# Fitting an antibody Fv to a CopG family regulator

How does an antibody cover a surface where greasy and charged groups sit side by side? This site on a CopG family transcriptional regulator from Caulobacteraceae posed that problem, with tryptophan, leucine and valine mixed among glutamates, glutamines and exposed loop backbone. Burying nonpolar surface is generally favorable, but polar groups stripped of water need replacement partners.

Target sequence: MNLSMRLPRWAHKQMKAEARAAGRTAADLYGEAVTHFLQEDAPRFRKFLLTGPSSSPSVTLALPKATVARVRELADECDMVISDIIYTAVLVHLGEVQPQALAKAA

Starting Fv: VH: EVQLVESGGGLVQPGGSLRLSCAASGFPKPLLRVHWVRQAPGKGLEWVAYILVPIGRTSYADSVKGRFTISADTSKNTAYLQMNSLRAEDTAVYYCARFLIKYVKISGKYYLRLTPYWGQGTLVTVSS VL: DIQMTQSPSSLSASVGDRVTITCRASQSISDYFAWYQQKPGKAPKLLIYSATRLESGVPSRFSGSRSGTDFTLTISSLQPEDFATYYCQQYYSVSLTFGQGTKVEIK

Here is the predicted structure of the unmutated complex.
Amino acid sequence: MNLSMRLPRWAHKQMKAEARAAGRTAADLYGEAVTHFLQEDAPRFRKFLLTGPSSSPSVTLALPKATVARVRELADECDMVISDIIYTAVLVHLGEVQPQALAKAA
Amino acid sequence: EVQLVESGGGLVQPGGSLRLSCAASGFPKPLLRVHWVRQAPGKGLEWVAYILVPIGRTSYADSVKGRFTISADTSKNTAYLQMNSLRAEDTAVYYCARFLIKYVKISGKYYLRLTPYWGQGTLVTVSS
Amino acid sequence: DIQMTQSPSSLSASVGDRVTITCRASQSISDYFAWYQQKPGKAPKLLIYSATRLESGVPSRFSGSRSGTDFTLTISSLQPEDFATYYCQQYYSVSLTFGQGTKVEIK
């Protein structure tokens, strides 16, 4: 399933480079990053999502249908922006944001 | 990867102020998160401060809280440590650092791998 | 802040000795724990992440273990290049506190 969003050029380039180095598609890596974030991090981080710069270019991401459904469900339940969920998941995956920095429980 | 260069160290009297800078260069990646860590001569490492740049979230060690302020200027890709009310015990080499904390999968399990990137350090001496 | 209490502060050992350094966290930190080696005039070098995982290029004589909030670095057979100061660090919180350090000296 295709999802269009604004994502910083450096982040998209780094995701594509990681996927290439691992012999994987970018779609596969984005799907893993978002799915892992939803399973492991999102229950604790619902109030501290990051927003990408408004000047970021538009990209189209191919994500699993189940993952997109889960993102939309979380966005509706918690009054969150879909693109913020995905951007935050990408930053956590790239190691640029410590998962605990987004947590409220600590 | 991103290189960090500290500057602004020097000799200052007790009660004085000093501002340190941490400039990032390398692949076009903004500073998103930076820490300051210091090491007094012959002593151990001490974490000092942290900023998550996009939302301005900060944290400080108890030893510097109320006296030090961390900030960033995204247009210059630079972080700052404003040090006020300096004391002799603040004498140290000050490092800016990035600590990438990234999931790695090993034998079917996820671990959080820490990867440190240190600057070269700048010396602050607080002495009469 | 999470306090990391490291011991001993120093030790003397001979080449070939088994060396053990401990660090205790003031609260539960899971496996978000690292060991560093530092030699004079150099930046700290990461040895162990996630309490037990060796960083790439670190010799297998180094090992880490965890029991609750107690963490141990073991050097199974000390080598001449291992004389250095060792630090623990927690990365459970954003306040990435270090232990006080353990200086390993030649006997």

Every structure here was modelled, and every gain, loss or unchanged result was estimated by computation rather than measured. Numbering runs sequentially along each chain, not by an antibody scheme. Antibody residues are marked heavy or light, and each variant was made from and compared with the working design, the best one up to that point.

## 1. Heavy L32M

The edit put methionine in place of a CDR-H1 leucine that rested against target W10, L91 and E96. Computed binding went down sharply. The variant could not be placed reliably on the target, so its contacts were unknown. Methionine is also hydrophobic, which suggests that leucine's compact, branched shape mattered.

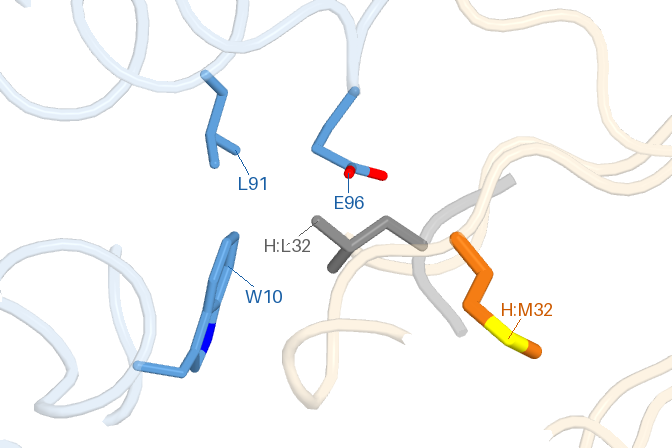
Heavy L32M overlaid on the earlier design's pose, with the old side chain in gray, the new one in orange and target W10, L91 and E96 in blue. In every panel, a dashed line is a polar contact in that particular model; the text follows the consensus of the predictions, so the two can differ.

## 2. Heavy K29P/L112D

Heavy K29 in CDR-H1 lay against target W10, hydrogen-bonded to Q14 and formed a salt bridge with E96, while heavy L112 in CDR-H3 only grazed target Q100. The pair of edits was predicted to be strongly deleterious, and no trustworthy complex emerged. Proline cannot make lysine's polar contacts and restricts the backbone, while aspartate puts charge at a formerly nonpolar position. Either or both could have been responsible.

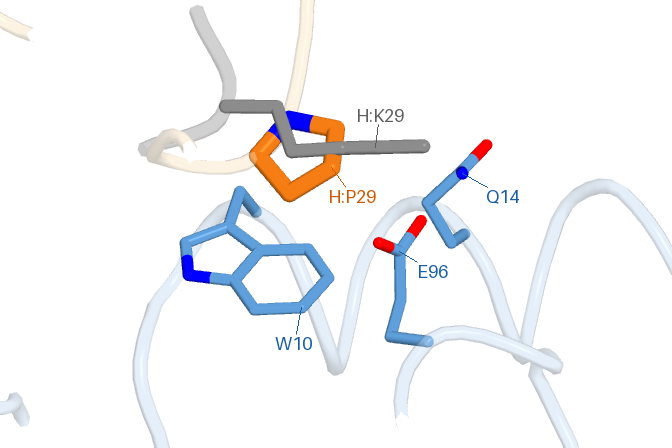
Heavy K29P beside target W10, Q14 and E96.

## 3. Heavy L52Y

Tyrosine replaced a CDR-H2 leucine that made only glancing contact with target L50 and V97. The result was a large predicted loss, with no dependable binding geometry. The ring may have been too bulky for the space, since a lightly contacting residue does not necessarily have room to grow.

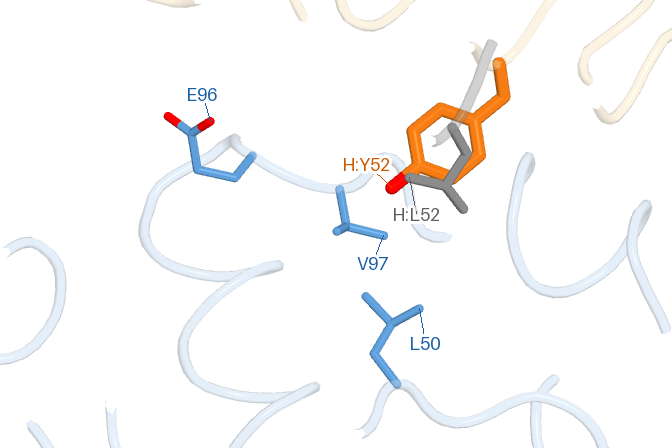
Heavy L52Y near target L50, E96 and V97.

## 4. Heavy Y103T

Heavy Y103 in CDR-H3 touched target H36, D41, V92 and P99 and hydrogen-bonded to D41. With threonine there, predicted affinity decreased steeply. The model gave no reliable arrangement of the complex, but the short side chain probably could not reach the surface that tyrosine had covered.

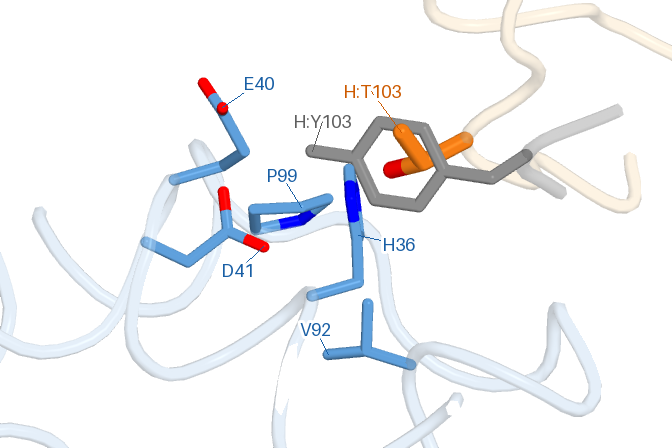
Heavy Y103T with target H36, E40, D41, V92 and P99.

## 5. Heavy P30N

This variant exchanged a CDR-H1 proline, which sat against target W10, for asparagine. The edit was expected to hurt badly.

Asparagine found no lasting partner. Heavy L32 also lost target W10, heavy K29 lost its hydrogen bond to target Q14, and heavy K102 came away from target G95. A new hydrogen bond from heavy R57 to the backbone of target A103 did not compensate. Proline may have held the loop in a shape that positioned its neighbors.

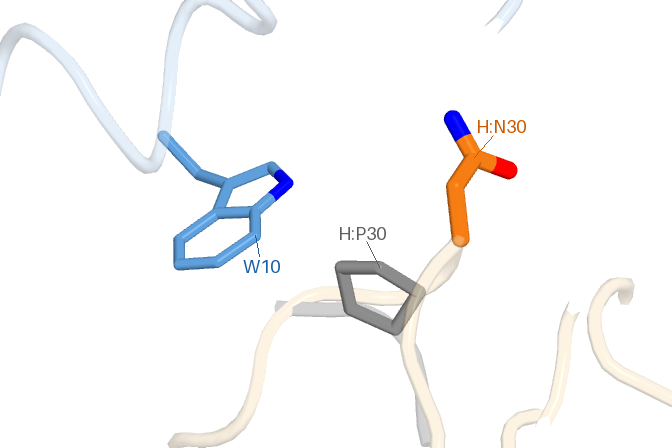
Heavy P30N next to target W10.

## 6. Heavy R57M

Methionine replaced a CDR-H2 arginine that donated a hydrogen bond to the backbone of target A101. This was predicted to be neutral, and the working design kept arginine. Methionine lay against target A105 instead, plausibly trading a polar contact for a nonpolar one of similar worth.

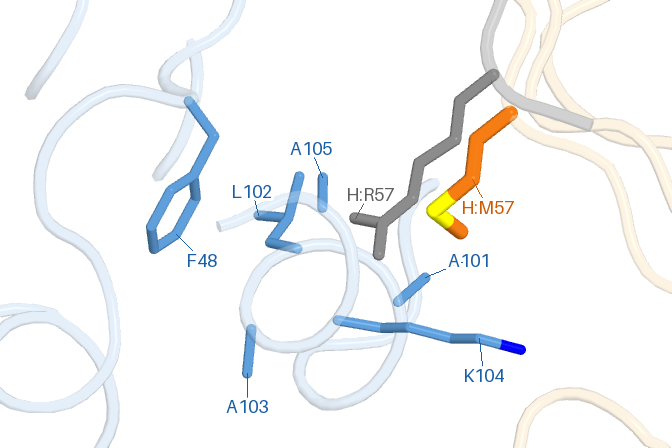
Heavy R57M alongside target F48 and the stretch from A101 to A105.

## 7. Heavy L32R

Here the leucine nestled among target W10, L91 and E96 became arginine. Predicted affinity fell far below that of the working design, and the binding mode was unresolved. Although target E96 offered an opposite charge, a long, charged side chain probably fitted poorly beside W10 and L91. As with methionine, the result suggested a need for leucine's shape.

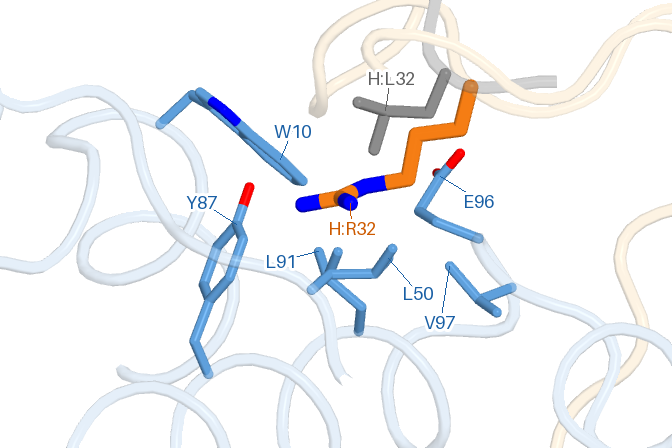
Heavy L32R overlaid on the earlier design's pose, among target W10, L50, Y87, L91, E96 and V97.

## 8. Heavy F27M

Heavy F27 in CDR-H1, which just brushed target K13, became methionine. Computed binding stayed about level, and the edit was not retained. Methionine made no persistent target contact, while heavy R57 settled against target A101. Position 27 seemed to contribute little directly to the interface.

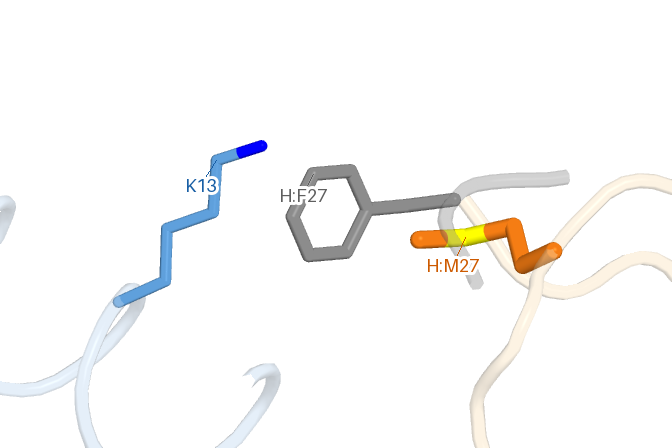
Heavy F27M near target K13.

## 9. Heavy R57T/Y103R

These edits replaced the arginine bonded to the backbone of target A101 and the tyrosine covering target H36, D41, V92 and P99. Together they were predicted to be beneficial, and the variant became the working design.

Heavy T57 only skimmed target A105. Heavy R103 lay against target H36, hydrogen-bonded to it and formed a salt bridge with D41. Elsewhere, heavy P54 met target L50, and the backbone of light Y92 hydrogen-bonded to target Q100. At position 103, arginine may have supplied the reach that threonine lacked, along with a complementary charge. Neither edit was tried alone, however, so the credit belongs to the pair.

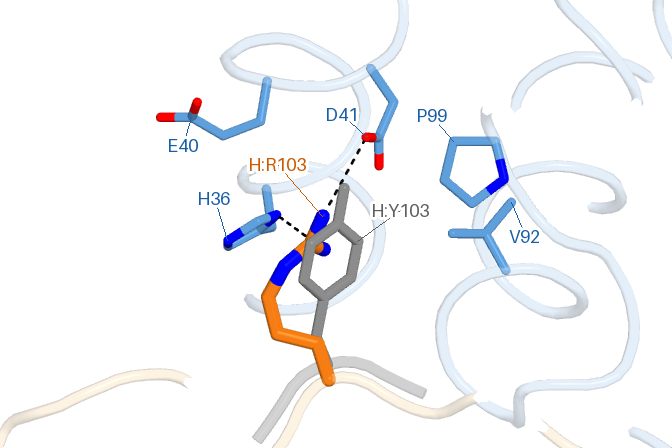
Heavy Y103R with target H36, E40, D41, V92 and P99.

## 10. Heavy L100I

Heavy L100 in CDR-H3, resting on target G95 and E96, was changed to its isomer isoleucine. Computed binding went up, and the edit was carried forward.

Isoleucine touched the same residues, so its own contacts did not explain the result. Nearby, heavy K102 gained a hydrogen bond to the backbone of target H93. Branching closer to the main chain may have steadied the loop in a favorable position.

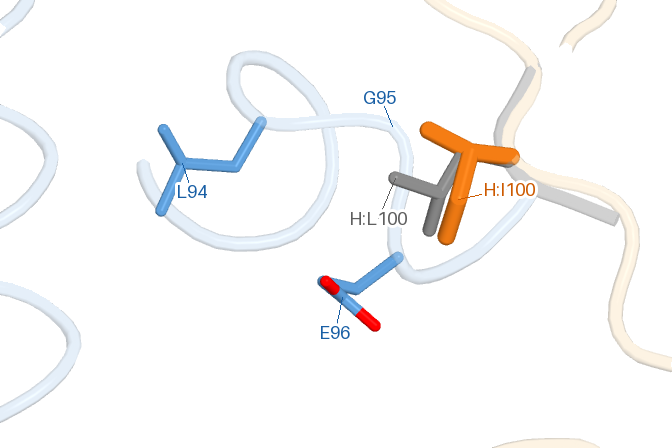
Heavy L100I against target L94, G95 and E96.

## 11. Heavy K29S

Serine replaced the lysine that touched target W10 and E96, hydrogen-bonded to Q14 and paired with the charge of E96. Predicted affinity was essentially unchanged, so lysine stayed.

Serine kept contact with target W10 and hydrogen-bonded to E96, while heavy P28 came against target Q14. These substitutes apparently made up for the missing salt bridge.

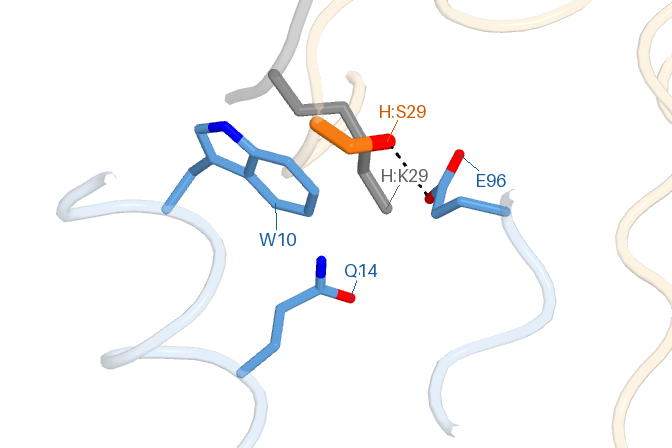
Heavy K29S beside target W10, Q14 and E96.

## 12. Heavy R33N

Heavy R33 in CDR-H1 lay along target V97 and Q98 and hydrogen-bonded to Q98 and the E96 backbone. Shortening it to asparagine brought a predicted gain, and the edit joined the working design.

Asparagine kept only the backbone hydrogen bond, but heavy Y50 now contacted target A101 and heavy L52 contacted target V97. The smaller side chain may have let CDR-H2 sit closer while still satisfying the target's backbone.

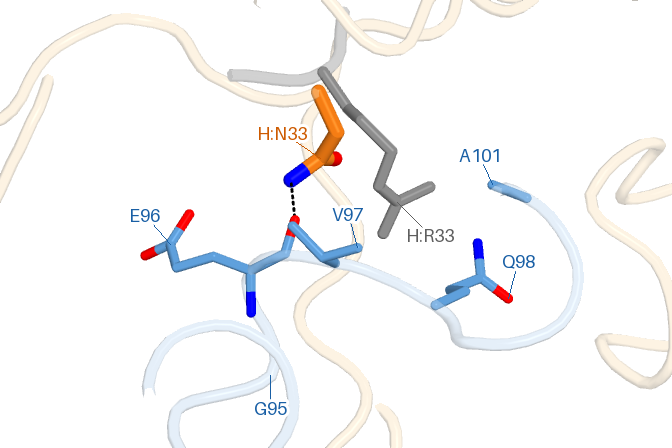
Heavy R33N with target G95, E96, V97, Q98 and A101.

## 13. Heavy R98E/R103Y

In CDR-H3, heavy R98 formed a salt bridge with target E96. Heavy R103 touched and hydrogen-bonded to target H36, though it no longer showed the bridge to D41. Changing them to glutamate and tyrosine, respectively, was expected to hurt, and both arginines were kept.

Heavy E98 put a negative charge close to target E96, and heavy Y103 touched target H36 without the hydrogen bond. Heavy K29 lost its bond to target Q14, while heavy Y110 gained one to target E32. Charge repulsion was a likely contributor, but its effect could not be separated from that of the tyrosine.

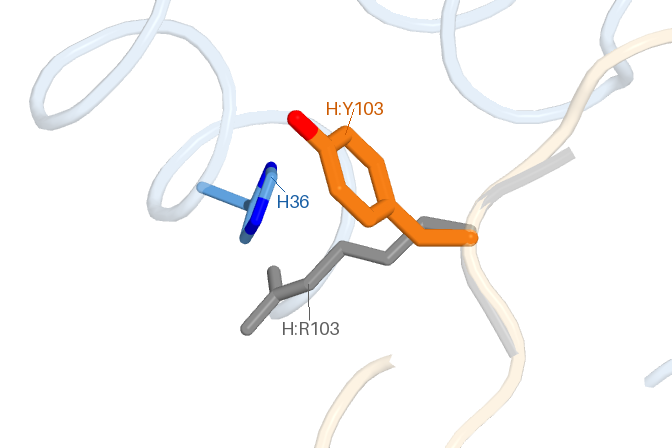
Heavy R103Y next to target H36.

## 14. Heavy K29S

The serine edit recurred, now in a working design carrying heavy N33. The lysine still touched target W10, hydrogen-bonded to Q14 and bridged to E96. The edit was again predicted to be neutral and was not adopted.

As before, serine contacted target W10 and hydrogen-bonded to E96, and heavy P28 met target Q14. This supported the idea that position 29 did not require a positive charge.

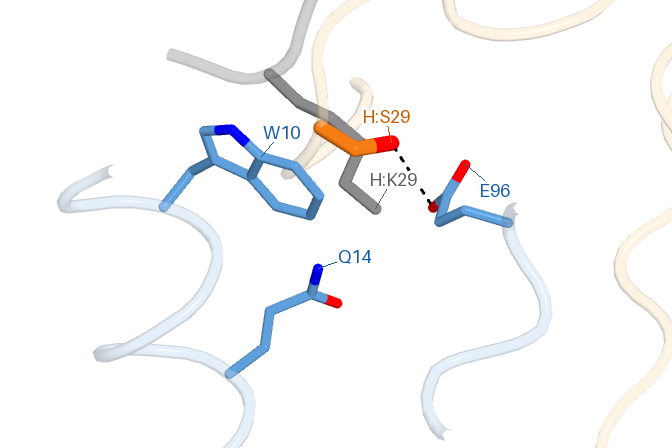
Heavy K29S in the later working design, with target W10, Q14 and E96.

## The resulting design

The best design overall carried heavy R33N/R57T/L100I/Y103R, and its predicted affinity was far higher than that of the starting Fv. Its interface was modelled with confidence, although real binding remains untested.

Final Fv: VH: EVQLVESGGGLVQPGGSLRLSCAASGFPKPLLNVHWVRQAPGKGLEWVAYILVPIGTTSYADSVKGRFTISADTSKNTAYLQMNSLRAEDTAVYYCARFIIKRVKISGKYYLRLTPYWGQGTLVTVSS VL: DIQMTQSPSSLSASVGDRVTITCRASQSISDYFAWYQQKPGKAPKLLIYSATRLESGVPSRFSGSRSGTDFTLTISSLQPEDFATYYCQQYYSVSLTFGQGTKVEIK

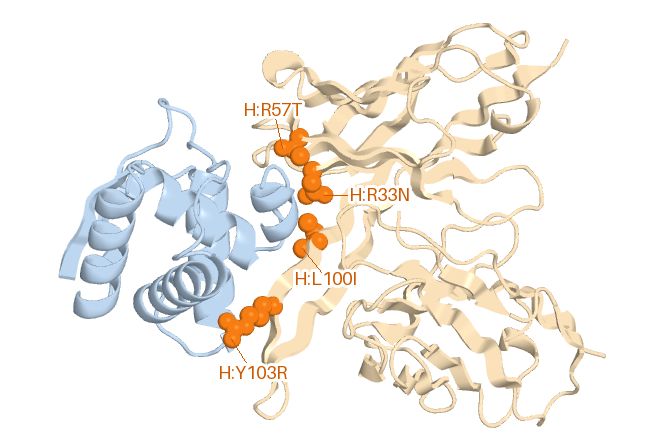
The whole final complex, with the target in pale blue, the antibody in pale orange and the side chains that differ from the start as orange spheres.

## What this target wants from a binder

The predictions favored an interface built around the target loop from G95 to Q98. Target E96 was paired with heavy K29 and R98, while heavy N33 and the main chain of heavy I101 hydrogen-bonded to the loop's backbone. A short amide was preferred to arginine at heavy 33, and isoleucine to leucine at heavy 100.

At target W10, they favored proline at heavy 30 and leucine at heavy 32, with either lysine or serine at heavy 29. Near target H36, heavy 103 appeared to need a long side chain capable of hydrogen bonding, and arginine there was favored in combination with heavy T57. Heavy K102 added a salt bridge to target E18, while CDR-H2 and light V94 together covered nonpolar surface at target L50, V97 and A101. Heavy 27 and 57 both tolerated methionine.

The predictions argued against methionine or arginine at heavy 32, asparagine at heavy 30, tyrosine at heavy 52 and threonine at heavy 103. Proline at heavy 29 and acidic residues at heavy 98 or 112 were also suspect, though each was tried only alongside another edit.